The surface that the binder comes to cover is formed by two helical stretches of the target, a DUF1330 domain-containing protein from a Burkholderiaceae bacterium. One stretch presents the long polar side chains of arginine, glutamine and lysine, while the other mixes leucine, isoleucine and alanine with glutamate.

Target sequence: MPAYLVGTIRITDDSRWQQYVKRVGATFTAQGGKVLFRAVSAAQLNGQAHGDRIVVAEFADLQALKRWHDSAEYQELIALREAGADVVLTAYET

The starting design is a minibinder of 65 residues: SPILKKMGATEEEADALVERLRGMTPKERADAIFDFAKEHGLDSPEKMDEYFLEFFQYIMEKLNQ

Co-folded model of the target and the binder:
């Protein structure tokens, strides 16, 4: 059953964030992940959003998603991610 | 290391950086690595774009050894 990574992002340093963005795509592909879309908030219809940007990626299952997150290649990028943005990552199962 | 030569940094300077990083949070590590790069030859946006990720990977590999 597909699993979905949903990231909400509040960029704190754009130039540093872009260094993370340059590398993160390859880590998804290496573990069978596929970015479905990225978007920027247009309106807050109810409640409070964590950040103004989202990313949604699909994996074959939760095990694949966790393998991506735990991979050496992705783990190396976490310091860079944290230097560029405040990010919340959530895994969803179907 | 080829990336250190491109930056004008020494192995001793890189080793000292790695030792400082061991006690830091991930954000503090990234901040320190960016600062080191800027101080050692990556002093323009173009040089950062060209060399930073190679340097970052080199340092993180040393840190994880």
């Amino acid at each position: 059953m597909p699993a979905y990574l949903v990231g909400t992002i509040r960029i704190t340093d754009d130039s540093r964030w872009q260094q993370y963005v340059k590398r993160v795509g390859a880590t998804f592909t290496a573990q069978g992940g596929k970015v479905l879309f990225r978007a920027v908030s247009a309106a807050q219809l109810n409640g409070q959003a964590h950040g103004d940007r989202i990313v949604v990626a699909e994996f074959a299952d939760l095990q694949a998603l966790k393998r991506w997150h735990d991979s050496a290649e992705y783990q190396e990028l976490i310091a860079l991610r944290e230097a560029g943005a405040d990010v919340v990552l959530t895994a969803y199962e179907t | 290391s080829p990336i250190l030569k491109k930056m004008g940094a020494t192995e001793e300077e890189a080793d000292a950086l790695v030792e400082r990083l061991r006690g830091m949070t991930p954000k503090e590590r990234a901040d320190a690595i960016f600062d080191f790069a800027k101080e050692h030859g990556l002093d323009s946006p173009e040089k950062m774009d060209e060399y930073f990720l190679e340097f970052f990977q080199y340092i993180m590999e040393k840190l994880n050894q």

All the structures and binding outcomes here come from computational prediction, and none has been measured. Each trial makes one mutation in the parent sequence, meaning the best design so far, and is compared with it.

Q: What happens with F56Y, in the binder's fourth helix?

A: The mutation is predicted to strengthen binding, and it enters the parent sequence. The starting design cannot be placed reliably on the target, whereas the new Tyr56 rests against target Glu76 and Leu80 and forms a hydrogen bond to the Glu76 backbone. The added hydroxyl probably gives the ring a specific point of attachment.

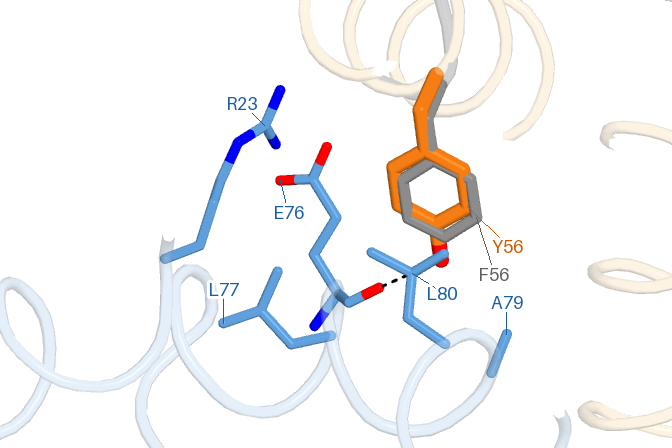
F56Y is shown near target Glu76 and Leu80, with the old side chain in gray, the new one in orange and target residues in blue. These views use one predicted model apiece and draw its polar contacts as dashes; only those that persist from model to model count as bonds in the text.

Q: How does F52W, one turn earlier in that helix, fare?

A: It scores far below the parent sequence. Binder Phe52 lies against target Gln19 and Leu80, and with tryptophan in its place no dependable binding arrangement emerges. The double ring may be too bulky for the space.

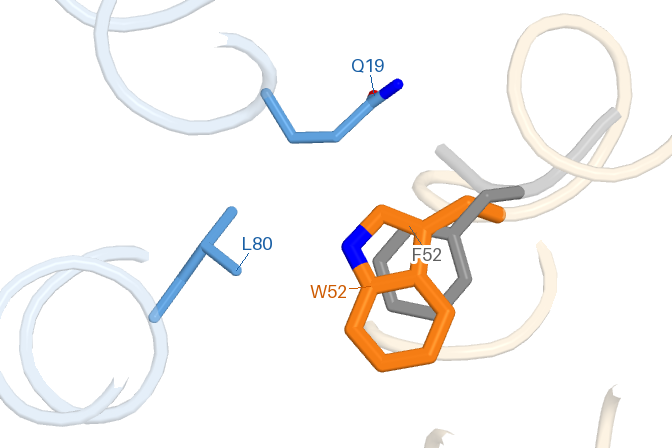
F52W is shown beside target Gln19 and Leu80.

Q: What does F34Q do in the binder's third helix?

A: Predicted affinity decreases sharply. Binder Phe34 bridges the two target stretches, touching Arg16 and Gln19 on one and Leu80 on the other, while the glutamine variant has no well-defined position on the target. A flexible, polar amide is probably a poor substitute for that broad nonpolar face.

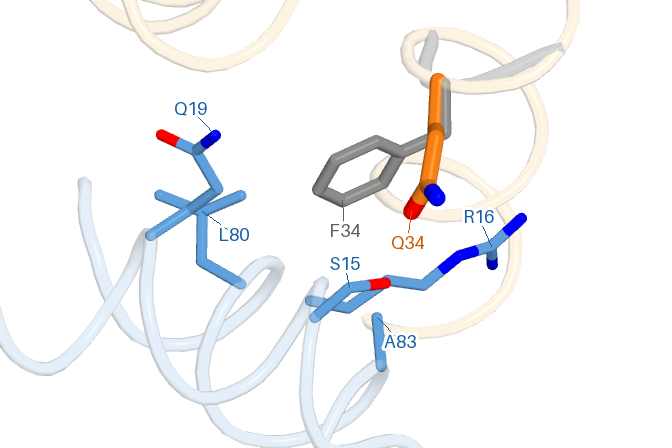
F34Q is overlaid on the parent's pose, near target Arg16, Gln19 and Leu80.

Q: What if Y56H puts a different ring at binder position 56?

A: The modelled interface deteriorates badly, and the binder's placement becomes uncertain. Histidine can form hydrogen bonds, but it is shorter and more polar than tyrosine. It may be unable to reach the backbone of target Glu76 while also covering Leu80.

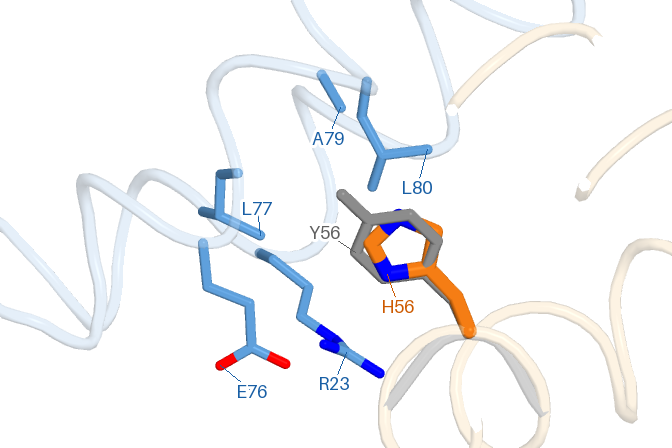
Y56H is overlaid on the parent's pose, near target Glu76, Ala79 and Leu80.

Q: What is the effect of L53Y in the fourth helix?

A: It is predicted to boost binding greatly and is carried forward alongside F56Y. Binder Leu53 touches only the polar stretch, at target Gln19, Lys22 and Arg23. Tyr53 keeps the Arg23 contact, reaches target Leu77 and Leu80, and hydrogen-bonds to Glu76.

Elsewhere, binder Asp49 loses a backbone hydrogen bond to target Lys22, and binder Met60 loses contact with target Glu76. A ring that spans both stretches appears to be worth more than these losses.

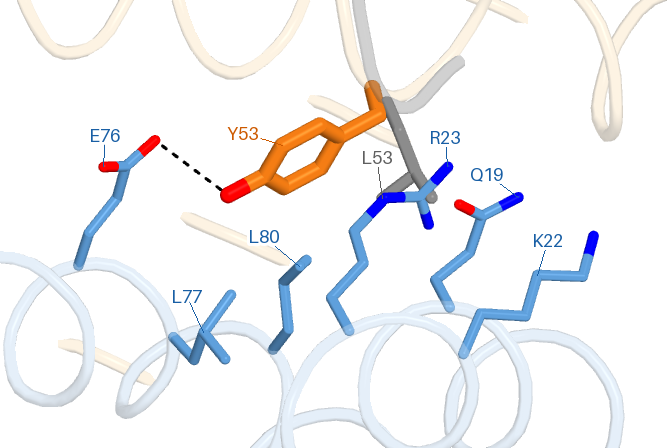
L53Y is shown among target Gln19, Lys22, Arg23, Glu76, Leu77 and Leu80.

Q: What follows when A30G removes a methyl group from the third helix?

A: The modelled interface improves markedly, so the parent sequence now carries A30G, L53Y and F56Y. Binder Ala30 sits against target Ala79 and Leu80, whereas Gly30 only grazes Ala79 and Ala83.

Around it, binder Tyr56 gains a hydrogen bond to the backbone of target Leu80, and binder Pro26 moves from target Ala79 to Ile78. At target Glu76, binder Met60 regains contact while binder Gln57 loses a hydrogen bond. Glycine usually costs a helix some stability, but here the missing methyl may let the neighboring side chains settle more snugly.

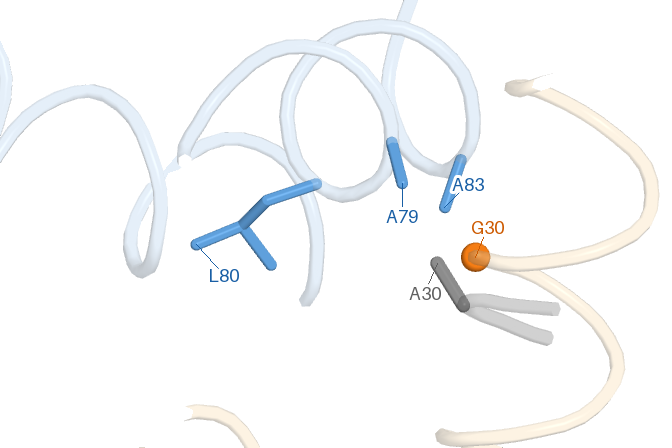
A30G is shown opposite target Ala79, Leu80 and Ala83.

Q: How does the design respond to Y56M?

A: This mutation is predicted to weaken binding substantially. Binder Tyr56 touches target Glu76, Ala79 and Leu80 and hydrogen-bonds to the backbones of Glu76 and Leu80, but methionine retains only nonpolar contact with Leu80. Binder Tyr53 also comes away from target Leu77 and Leu80, and target Gln19 trades a hydrogen bond with the backbone of binder Met48 for one with binder Asp49. Together with the phenylalanine and histidine results, this suggests that position 56 depends on both the ring and its hydroxyl.

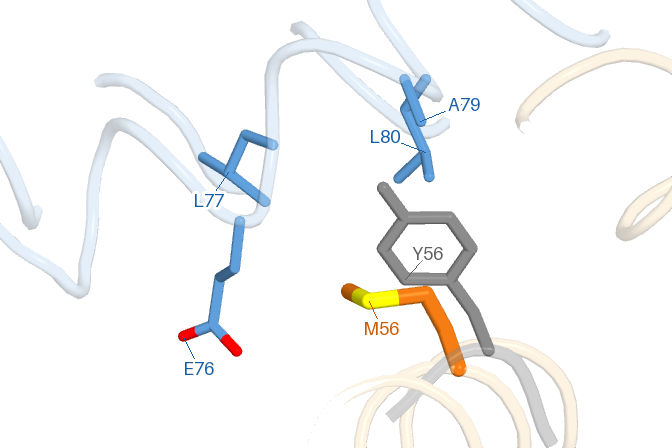
Y56M is shown with target Glu76, Leu77, Ala79 and Leu80.

Q: What comes of adding a hydroxyl with F52Y?

A: Predicted affinity decreases steeply. Where binder Phe52 fits against target Gln19 and Leu80, tyrosine leaves the complex without a trustworthy geometry. As with tryptophan, the extra size may be the trouble, or the hydroxyl may lack a partner. The same chemical change that helps at binder position 56 is costly just one turn away.

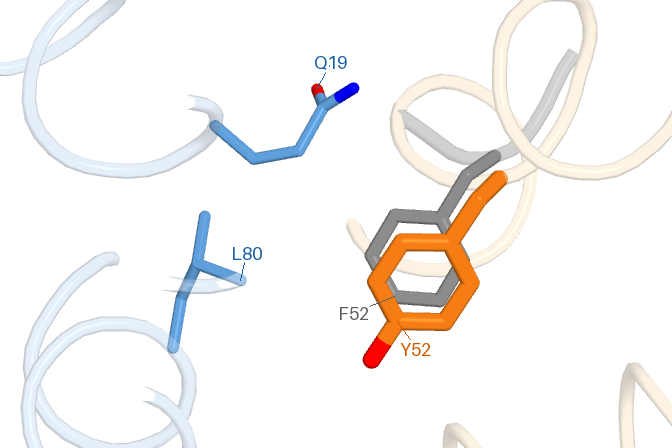
F52Y is shown next to target Gln19 and Leu80.

Q: And the same substitution in the third helix, F34Y?

A: The variant scores below the parent sequence. Binder Phe34 by now touches target Arg16, Gln19, Leu80 and Ala83, and tyrosine keeps all but Gln19. Binder Asp35 loses its salt bridge to target Arg16, while binder Lys27 and Phe52 part from target Glu82 and Leu80, respectively. The ring still seems to fit, but making room for the hydroxyl may disturb its surroundings.

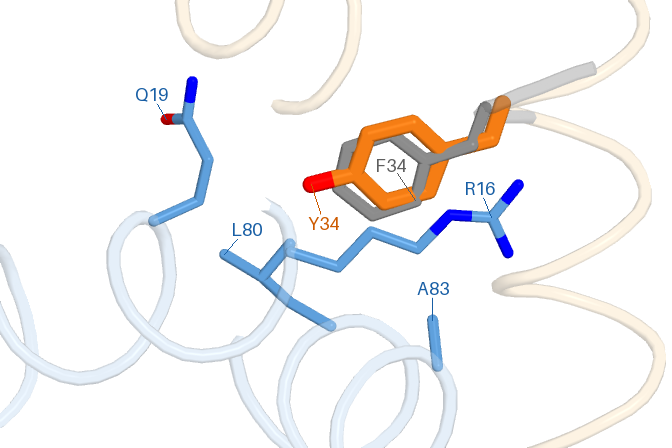
F34Y is shown among target Arg16, Gln19, Leu80 and Ala83.

Q: Where does F52I leave the design?

A: Predicted affinity is essentially unchanged, and the parent sequence keeps Phe52. Isoleucine holds on to target Gln19 but not Leu80. Target Gln19 gains a hydrogen bond from binder Asp49 while losing its contacts with binder Phe34 and the Met48 backbone, and binder Lys27 leaves target Glu82. Position 52 apparently does not need a ring, provided the side chain is nonpolar and no larger than phenylalanine.

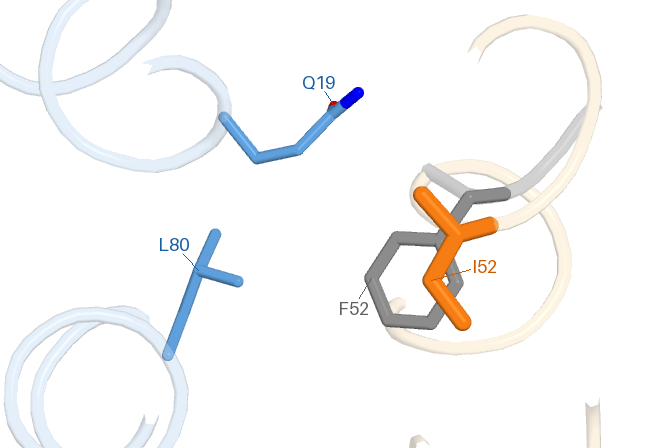
F52I is shown with target Gln19 and Leu80.

Q: What happens when G30D brings a charge to the third helix?

A: It is predicted to diminish binding severely. Binder Gly30 lies just within reach of target Ala79 and Ala83, but the variant docks in a different way, with Asp30 forming a salt bridge to target Arg23. A carboxylate probably cannot fit against a nonpolar spot where even alanine is less favored than glycine. A new salt bridge is therefore no guarantee of a better interface.

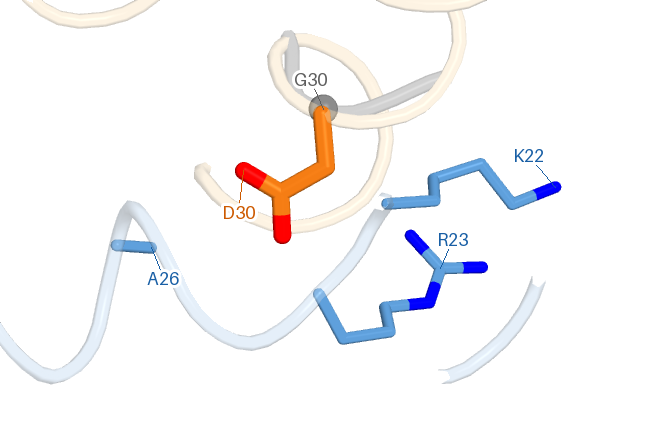
G30D is shown near target Lys22, Arg23 and Ala26, with the parent binder overlaid on the variant's pose.

Q: How does Y53K compare with the parent sequence?

A: It scores far below it. Binder Tyr53 lies across target Arg23, Leu77 and Leu80, whereas lysine finds no consistent partner. The binder shifts, its Tyr56 loses packing against target Glu76 and the hydrogen bond to the Leu80 backbone, and its Met48 backbone no longer bonds to target Gln19. Lysine likely covers the leucines poorly and may be repelled by Arg23.

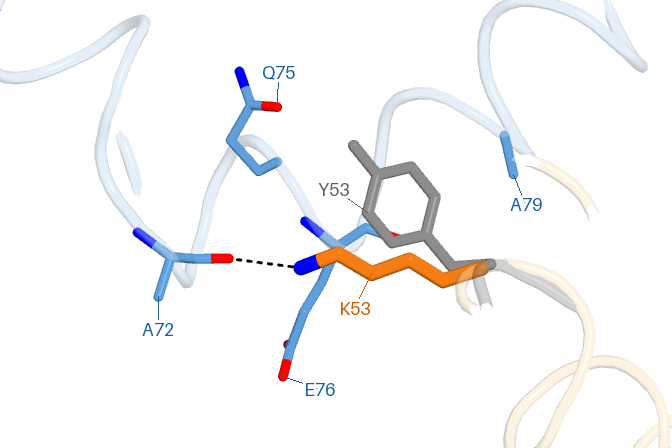
Y53K is shown near target Ala72, Gln75, Glu76 and Ala79, with the parent binder overlaid on the variant's pose.

Q: What is the result of F34L?

A: The modelled interface deteriorates greatly. The contacts of binder Phe34 with target Arg16, Gln19, Leu80 and Ala83 give way to a complex that cannot be modelled with any assurance. Leucine is also hydrophobic, so the reach and flat shape of the ring seem to matter here.

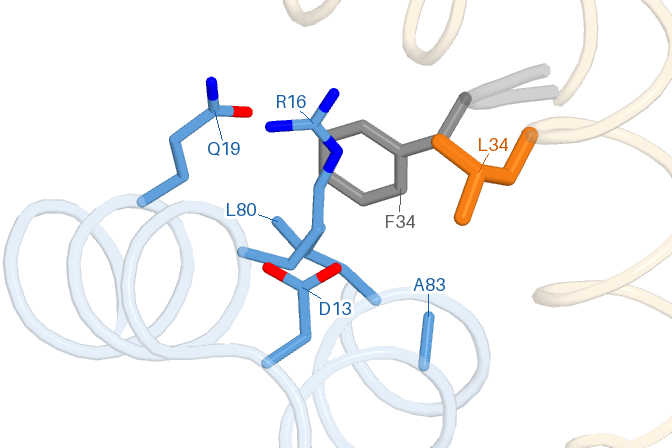
F34L is shown with target Asp13, Arg16, Gln19, Leu80 and Ala83.

Q: What does P26M change, early in the third helix?

A: The variant scores about level with the parent sequence and is not carried forward. Binder Pro26 touches target Ile78, and methionine reaches both Ile78 and Ala79. The added contact brings no clear predicted benefit, perhaps because it lies at the rim of the interface.

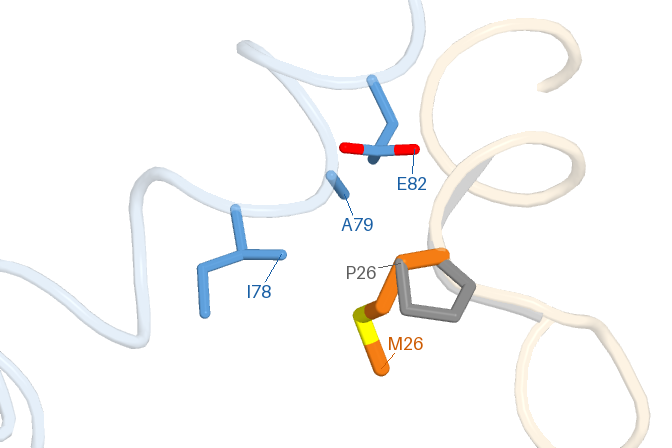
P26M is shown beside target Ile78, Ala79 and Glu82.

Q: How does M60I, late in the fourth helix, turn out?

A: Predicted binding holds roughly steady, and Met60 stays in the parent sequence. Both side chains rest against target Glu76, although binder Tyr56 loses its own packing against that residue in the variant. Either nonpolar shape appears able to cover the carbon portion of the glutamate.

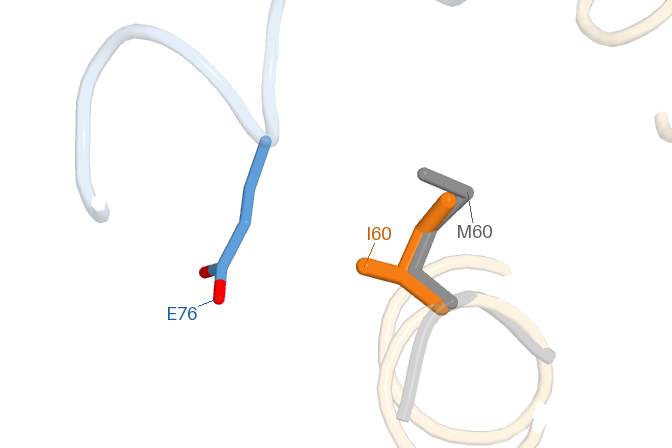
M60I is shown next to target Glu76.

Q: And M60E at the same position?

A: This mutation is predicted to weaken binding by a wide margin. Unlike methionine, binder Glu60 only brushes target Glu76, along with Ala79. Farther away, the binder's Met48 backbone loses its hydrogen bond to target Gln19, and binder Phe52 separates from target Leu80. Since isoleucine is tolerated, repulsion between the two glutamates is a plausible cause.

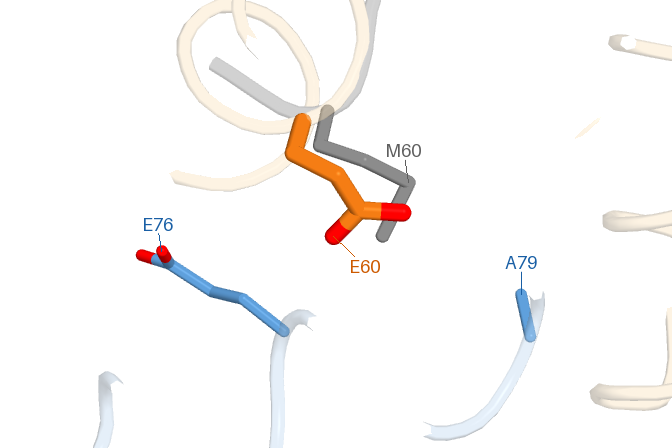
M60E is shown with target Glu76 and Ala79.

Q: What happens when F34A trims that side chain to a methyl group?

A: Predicted affinity decreases greatly. Of the target residues that binder Phe34 touches, alanine loses Gln19, Leu80 and Ala83 and keeps only a faint contact with Arg16. The salt bridge from binder Asp35 to target Arg16 also disappears. Removing the ring probably leaves a gap between the two target stretches unfilled.

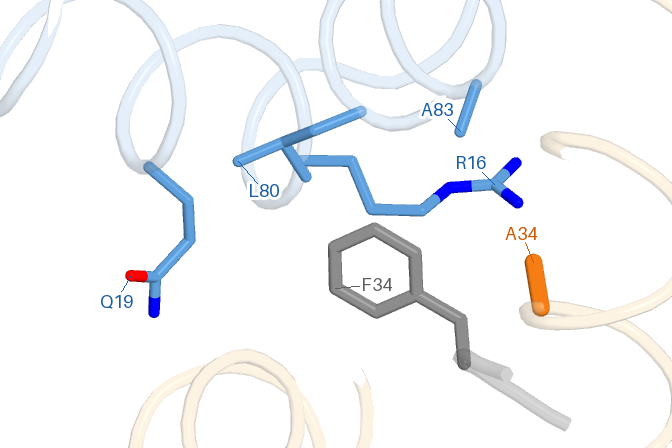
F34A is shown among target Arg16, Gln19, Leu80 and Ala83.

Q: Which design is best overall?

A: It is the one carrying A30G, L53Y and F56Y, which scores far above the starting design and has a confidently predicted interface.

Its sequence is: SPILKKMGATEEEADALVERLRGMTPKERGDAIFDFAKEHGLDSPEKMDEYFYEFYQYIMEKLNQ

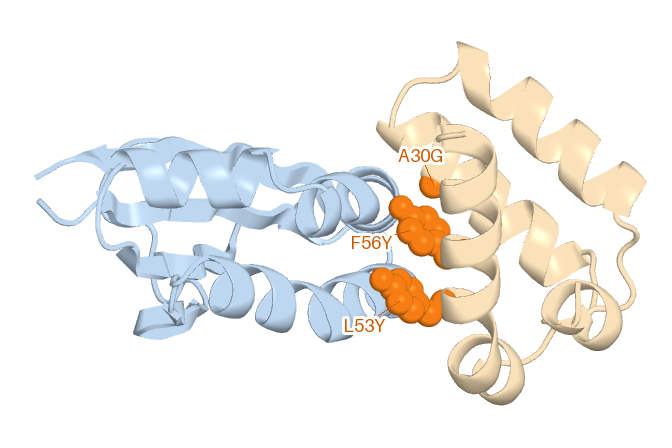
The whole final complex is shown with the target in pale blue, the binder in pale orange and the side chains that differ from the start as orange spheres.

Q: What does this target want from a binder?

A: The predictions favor a cluster of aromatic side chains around target Leu80, supplied by binder Phe34, Phe52, Tyr53 and Tyr56. Tyrosine is preferred at position 56, where it hydrogen-bonds to the target backbone, and at 53, where it spans target Arg23 and the leucines. Phenylalanine outperforms every alternative tried at 34, while 52 accepts phenylalanine or isoleucine. Glycine is favored at 30, probably because it leaves room for the rest to settle.

At the edges, binder position 26 takes proline or methionine, and 60 takes methionine or isoleucine. The final model also has salt bridges from binder Asp31 and Asp35 to target Arg16 and from binder Asp49 to target Lys22, though no trial tests them directly.

The predictions argue against tryptophan or tyrosine at binder position 52, against replacing Phe34 or Tyr56, and against the charged residues tried in the contact surface: aspartate at 30, lysine at 53 and glutamate at 60.